# Mutating an antibody Fv against GrpE

The antibody covers a mixed surface on the nucleotide exchange factor GrpE: strands bearing acidic and hydrophobic side chains, and an arginine-rich stretch where a helix runs into a loop. Every structure and outcome here is a computed prediction, not a laboratory measurement.

Target: MSGGTEPPGAASEPDVQAELLEQALSERKALINLCLYAMDRARSSGVVERLEAGLAELGVSAVRPDGERFDPAHHEAGGTQPTEDPALDGLVAETELAGFTDRGLPLRPPIVIVYAS

Starting Fv: VH: QITLKESGPTLVKPTQTLTLTCTFSGFPPSRGPRGDSWIRQPPGKALEWLASIAVFGITVNNPSLKSRLTVTKDTSKNQVVLTMTNMDPVDTATYYCARIMGPKNEPEYLDVWGQGTLVTVSS VL: DIQMTQSPSSLSTSVGDRVTITCRASQGISNDLAWYQQKPGKAPKLLIYAASKLQSGVASRFSGSGSGTDFTFTISSLQPEDVATYFCQQSYSDPYTFGQGTKLEIK

In silico complex, binder last:
Amino acid sequence: MSGGTEPPGAASEPDVQAELLEQALSERKALINLCLYAMDRARSSGVVERLEAGLAELGVSAVRPDGERFDPAHHEAGGTQPTEDPALDGLVAETELAGFTDRGLPLRPPIVIVYAS
Amino acid sequence: QITLKESGPTLVKPTQTLTLTCTFSGFPPSRGPRGDSWIRQPPGKALEWLASIAVFGITVNNPSLKSRLTVTKDTSKNQVVLTMTNMDPVDTATYYCARIMGPKNEPEYLDVWGQGTLVTVSS
Amino acid sequence: DIQMTQSPSSLSTSVGDRVTITCRASQGISNDLAWYQQKPGKAPKLLIYAASKLQSGVASRFSGSGSGTDFTFTISSLQPEDVATYFCQQSYSDPYTFGQGTKLEIK
Repeated sequence: MSGGTEPPGAASEPDVQAELLEQALSERKALINLCLYAMDRARSSGVVERLEAGLAELGVSAVRPDGERFDPAHHEAGGTQPTEDPALDGLVAETELAGFTDRGLPLRPPIVIVYAS
Repeated sequence: QITLKESGPTLVKPTQTLTLTCTFSGFPPSRGPRGDSWIRQPPGKALEWLASIAVFGITVNNPSLKSRLTVTKDTSKNQVVLTMTNMDPVDTATYYCARIMGPKNEPEYLDVWGQGTLVTVSS
Repeated sequence: DIQMTQSPSSLSTSVGDRVTITCRASQGISNDLAWYQQKPGKAPKLLIYAASKLQSGVASRFSGSGSGTDFTFTISSLQPEDVATYFCQQSYSDPYTFGQGTKLEIK
């Protein structure tokens, strides 16, 4: 039987639940980022496809803006590819590393190669 | 062309913490940046990889040194920072930063190196 | 850790000669191997990546071959400016490791 006085600053039941939830969400984000790192370094398209499908089931969706206009607010340029076709200038030629969203919130922008004339 | 330059102290006393900054500048490559690495070379000896930081921030440290190493980056300043604690005379070396390249579906490699900075650890 | 063993440790030969340097990994590393040139007081310079691919701007006299555990670096016709130390490096598994180097000199 513990009849002692509760020390000052002891966390209440709702405070403990909030702390455990915050820790769980932080750990979930860390695990997602490790999966993304593994996908970025994977040399097998099957491994990438499997991880991407699994992440999508959890609400973590890939972003590949191939063929769209480069948007510096949502894309990161990793390089350029020369073109003589003015219609391609400023369009995303290829997604080098996929971007991701988590249930609608951005996790990381895609790294893209942009056409330049 | 992209260039890298190491900056920081050249003389450190034993037990102190070393902080080195790699600043990169110039036009990005056409394909495949994957991150940045720190490598050191003791005088007359082989190169030793210390740590890497991937383009999206995941870090990997050499297991033999991992508790001593922290790598961070500040994309807005084009900087990668190495912190190495508890320096010892055996850590005297030239320290390099280098860019990790690896286009999609290819092995990684270090295509651009900084000039290096000699760090001497002595009392 | 994957040990990278280079052979020979040093080599002295004549301008125009073919130079061969080997690198052996202690376990299979696929083609995750690069070759670097380092001149005294300078940073390493990448020559070959993915075991056999020539880096942009590097002279065509440099070549590499091999996969798995055994790799070869070749200079088809040695030039005076090729005096340097040459290193292999694996990027298959952390920690990335380098060979001990081969010092190349001209007679």

Binder residues are marked HC (heavy chain) or LC (light chain), and unmarked residues belong to GrpE. Numbering is sequential along each chain. Initially, HC R31 pairs with E94 and E96, HC V55 and HC F56 cover I111, and HC E108 and LC D32 pair with R41 and R43, respectively. Each mutant is built from, and compared with, the best design so far.

## HC N105D

HC N105D ranks worse and is dropped. The asparagine only grazes A42 and R43. An acid near R43 might seem attractive, but the mutant cannot be placed reliably, so the cause is unclear.

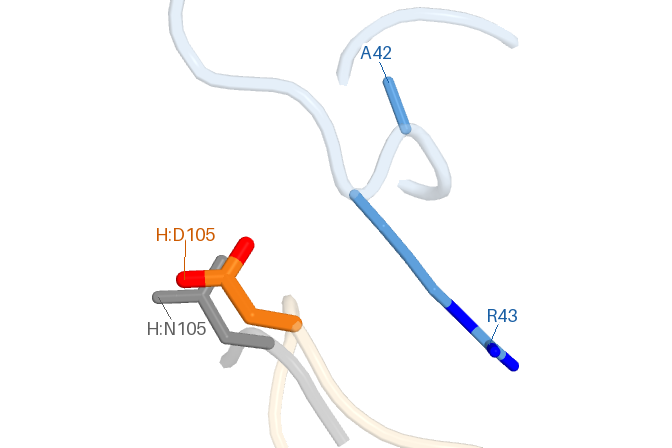
HC N105D beside A42 and R43, with the old side chain gray, the new one orange and target residues blue. Dashes in these pictures mark polar contacts in a single prediction; only those that persist from model to model count as bonds in the text.

## HC F56H + LC D32R

The calculation strongly disfavors HC F56H + LC D32R and finds no dependable pose. HC F56 had rested against L97, R108 and I111. A more polar ring may suit that patch poorly, and reversing the charge of LC D32 probably turns attraction to R43 into repulsion.

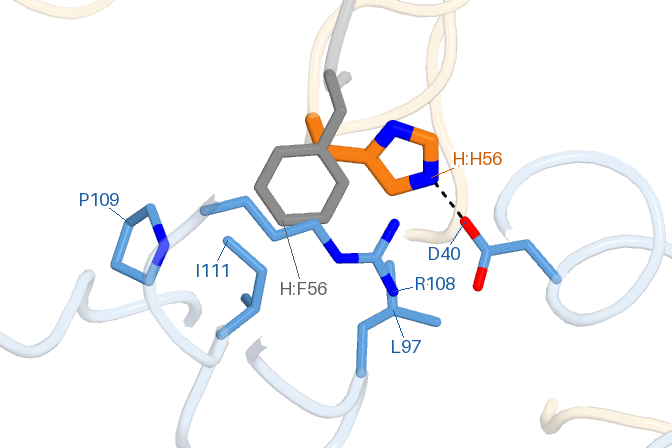
HC F56H among L97, R108 and I111.

## HC S30G + HC R31Q

HC S30G + HC R31Q is predicted to bind far more weakly. The serine only skims G78–T80 and I113, whereas the arginine forms salt bridges that neutral glutamine cannot. Lost charge is a plausible cause, although the mutant's placement is uncertain.

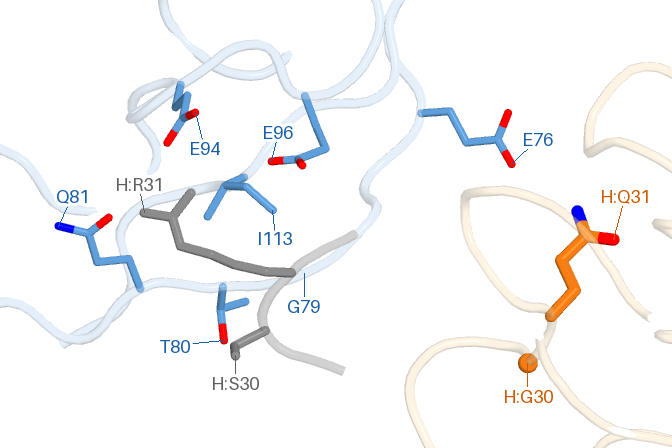
HC S30G + HC R31Q laid onto the earlier pose, near G79, E94 and E96.

## LC Y96W

LC Y96W ranks better and becomes the best design so far. Tyrosine hydrogen-bonds to R41, while tryptophan hardly reaches it, and a backbone hydrogen bond from HC K104 to E96 also disappears. These contacts do not explain the gain.

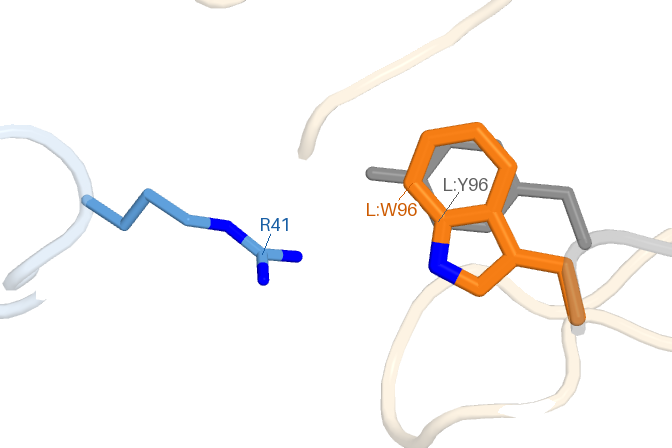
LC Y96W beside R41.

## HC R31L + HC V55M

By the model, HC R31L + HC V55M is much less likely to bind, and no clear pose emerges. In the parent, HC R31 engages Q81, E94 and I113, and HC V55 lies against I111. Leucine cannot supply the polar contacts, and the longer methionine may also fit badly.

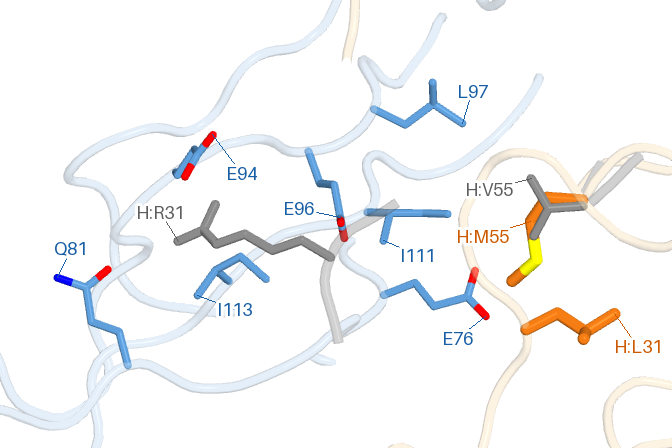
HC R31L + HC V55M with Q81, E94, I111 and I113.

## HC P33A + HC F56Y

HC P33A + HC F56Y is predicted to bind more tightly, and both mutations are carried forward. HC position 33 makes no lasting contact either way. Tyrosine preserves the packing against L97, R108 and I111 and adds a hydrogen bond to the P109 backbone, a plausible benefit of its hydroxyl.

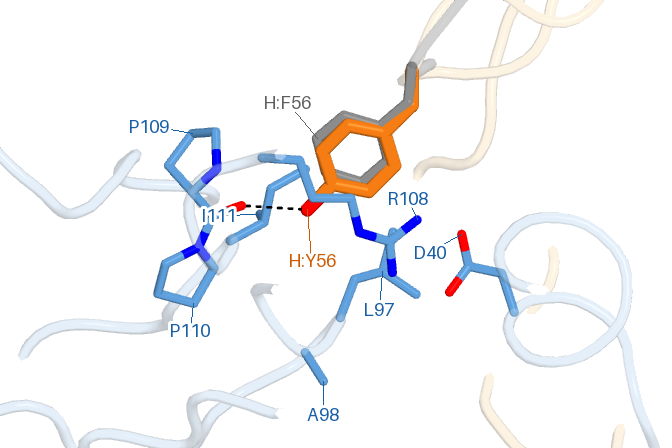
HC F56Y with L97, R108, P109 and I111.

## HC P29I + HC Y56R

HC P29I + HC Y56R ranks far worse, with no trustworthy pose. The proline had lightly brushed G78 and G79, and may help shape its loop. Arginine replaces the aromatic ring with a positive charge that R108 could repel. Either mutation may be responsible.

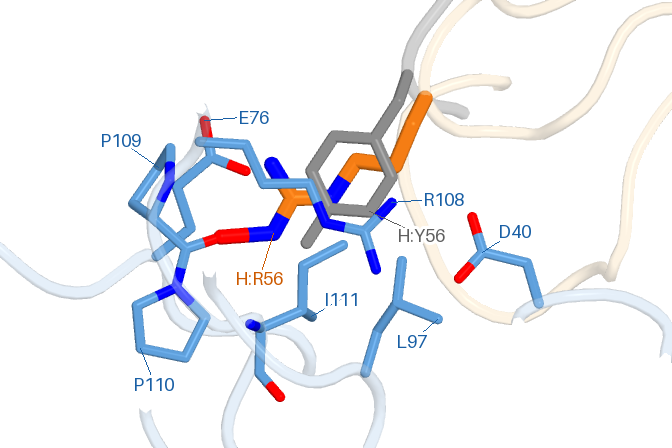
HC Y56R with L97, R108, P109 and I111.

## HC R34V + HC I58W

HC R34V + HC I58W is heavily disfavored by the calculation. HC R34 forms a salt bridge with E96 and leans on L97, and valine keeps neither contact. Tryptophan retains the isoleucine's contact with Y37 and also reaches L34. The extra packing apparently cannot offset the lost arginine, or the bulk is itself costly.

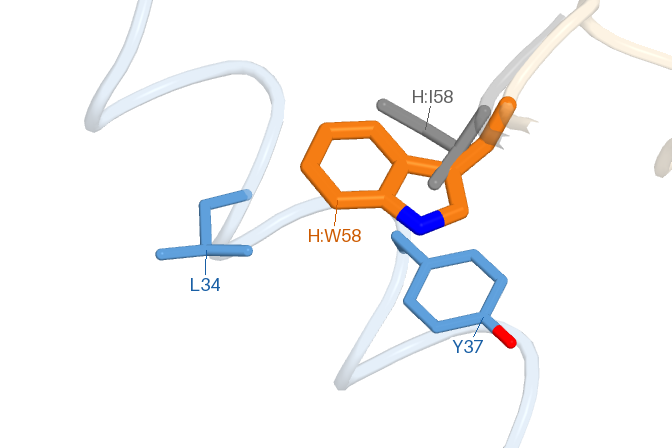
HC I58W beside L34 and Y37.

## HC P28S + HC I58V

HC P28S + HC I58V ranks about the same and is not kept. Neither residue at HC position 28 steadily contacts GrpE, and valine meets Y37 as isoleucine does, suggesting that a smaller side chain suffices.

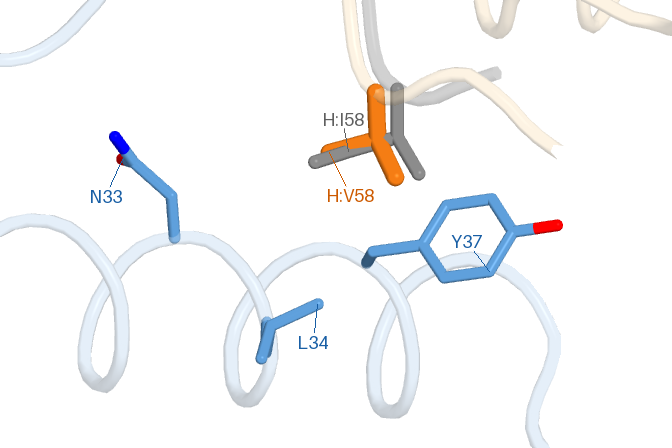
HC I58V near N33, L34 and Y37.

## HC I58A + HC G102R

The calculation favors HC I58A + HC G102R, making it the best design so far. Alanine still touches Y37, although HC A54 no longer does. Where glycine had no stable contact, arginine lies along R41 and hydrogen-bonds to the backbone of D40, R41 and A42. LC D94 also gains a salt bridge to R41.

Carbonyls exposed at a helix end are good partners for arginine, which may outweigh the like charge of nearby R43. The alanine's share of the gain cannot be separated out.

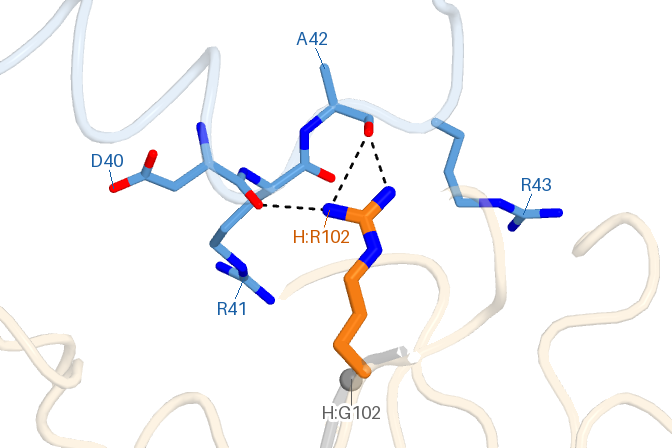
HC G102R with D40, R41, A42 and R43.

## HC R31H + HC E106A

Weaker binding is predicted for HC R31H + HC E106A. Histidine gives up the arginine's contacts with Q81, E94, E96 and I113, while HC position 106 stays at the fringe of R43. HC A54 regains Y37 and HC R102 is no longer close to R43, but this apparently does not compensate.

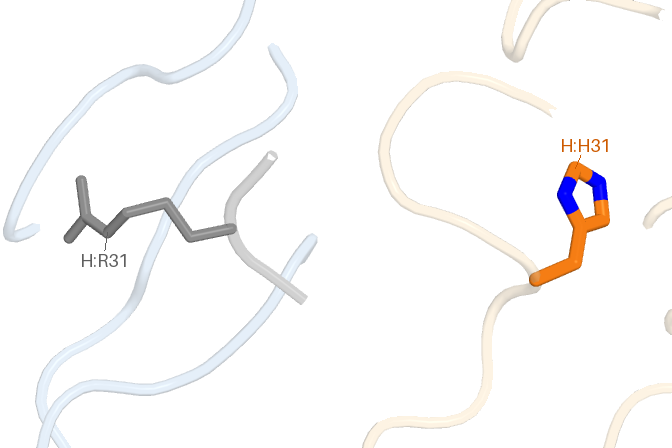
HC R31H, with the old binder laid onto the new pose and no target residue close enough to draw.

## HC S30T + HC Y56H

HC S30T + HC Y56H ranks worse. Threonine, like serine, only grazes G78. Histidine keeps R108 and I111 but loses L97 and the P109 hydrogen bond. The smaller ring seems to cover this patch less well, and a new backbone hydrogen bond between HC R31 and G78 does not rescue the mutant.

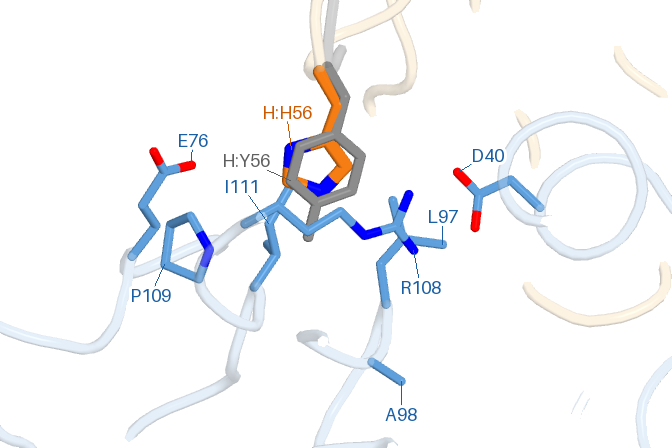
HC Y56H with L97, R108, P109 and I111.

## HC Y56F + LC N31D

The model finds HC Y56F + LC N31D less likely to bind. Phenylalanine keeps the packing but cannot hydrogen-bond to P109, while aspartate turns a hydrogen bond with R43 into a salt bridge. This again suggests that the hydroxyl matters, though the aspartate could carry its own cost.

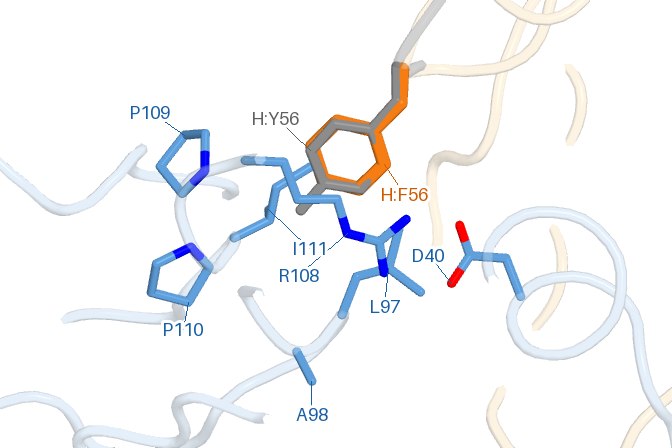
HC Y56F with L97, R108, P109 and I111.

## HC R31Y + HC V55F

HC R31Y + HC V55F is predicted to bind much more weakly, and its position on GrpE is unresolved. Tyrosine cannot replace the arginine's salt bridge to E94, and phenylalanine may crowd the spot where valine meets I111.

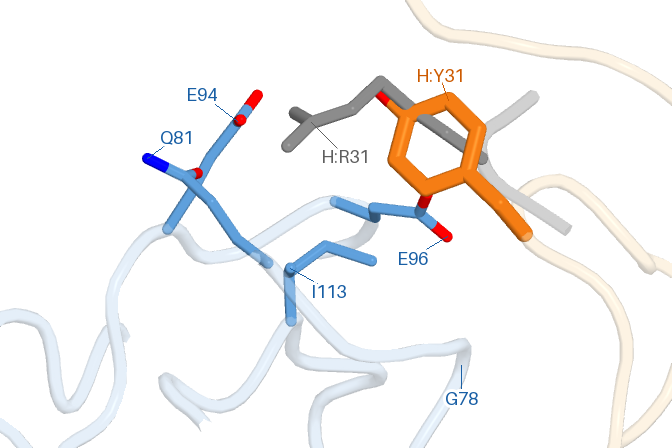
HC R31Y with Q81, E94, E96 and I113.

## HC R102H + HC E108L

HC R102H + HC E108L ranks far worse. Histidine stays against R41 but loses the backbone hydrogen bonds, and leucine trades the glutamate's salt bridge to R41 for a glancing contact. Packing alone seems insufficient at this polar site.

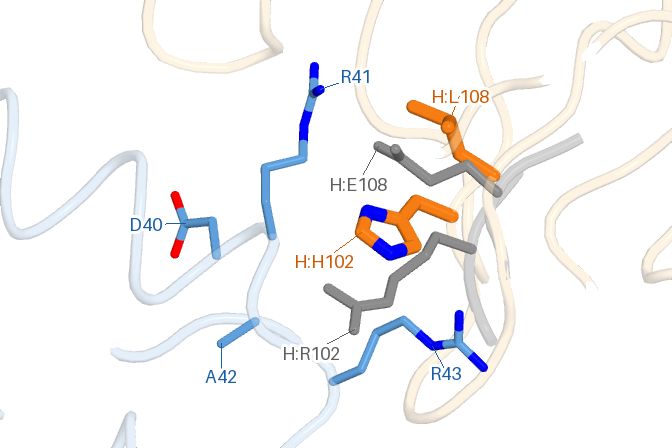
HC R102H + HC E108L with D40, R41, A42 and R43.

## LC W96Y

The reversion LC W96Y is disfavored by the calculation, so tryptophan stays. Both rings make only marginal contact with R41, but with tyrosine HC R102 loses its bond to A42 and LC D94 its salt bridge to R41. Tryptophan may act indirectly, by positioning other side chains.

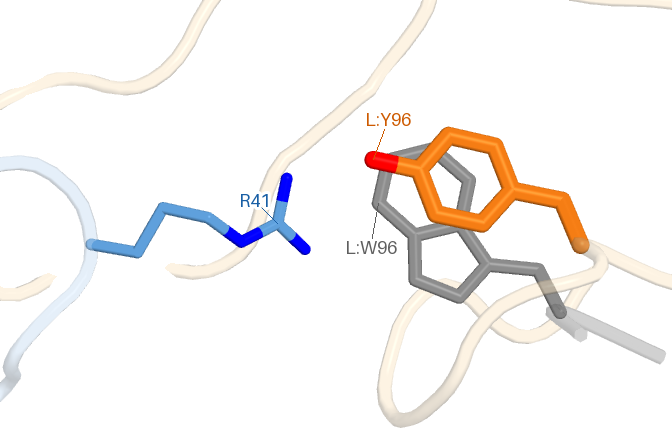
LC W96Y beside R41.

## The resulting design

The best design overall carries HC P33A + HC F56Y + HC I58A + HC G102R + LC Y96W. It ranks far better than the start, and its interface is confidently predicted.

Final Fv: VH: QITLKESGPTLVKPTQTLTLTCTFSGFPPSRGARGDSWIRQPPGKALEWLASIAVYGATVNNPSLKSRLTVTKDTSKNQVVLTMTNMDPVDTATYYCARIMRPKNEPEYLDVWGQGTLVTVSS VL: DIQMTQSPSSLSTSVGDRVTITCRASQGISNDLAWYQQKPGKAPKLLIYAASKLQSGVASRFSGSGSGTDFTFTISSLQPEDVATYFCQQSYSDPWTFGQGTKLEIK

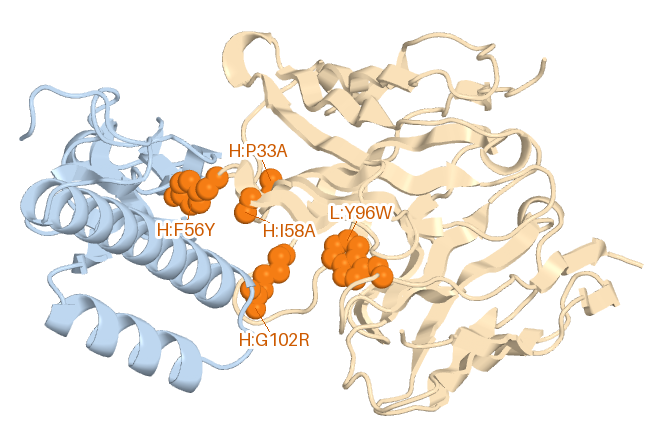
The final complex, with GrpE pale blue, the binder pale orange and side chains that differ from the start as orange spheres.

## What GrpE wants from a binder

Along the strands, the predictions favor arginines at HC positions 31 and 34, facing E94 and E96. At HC position 56 they favor tyrosine, whose ring covers L97, R108 and I111 while its hydroxyl can reach the P109 backbone. The compact HC V55 sits alongside.

At the helix end, they favor HC R102 as a donor to the backbone, with HC E108 and LC D94 pairing with R41, and LC D32 with R43. Tryptophan is preferred to tyrosine at LC position 96, the only gain isolated by single mutations. A small hydrophobic residue appears sufficient at HC position 58, against Y37.

The predictions argue against removing these charges, enlarging HC V55, or placing histidine or arginine at HC position 56, although that evidence comes from paired mutations. Aspartate at HC position 105 is disfavored on its own, so a nearby target arginine is not reason enough to add an acid.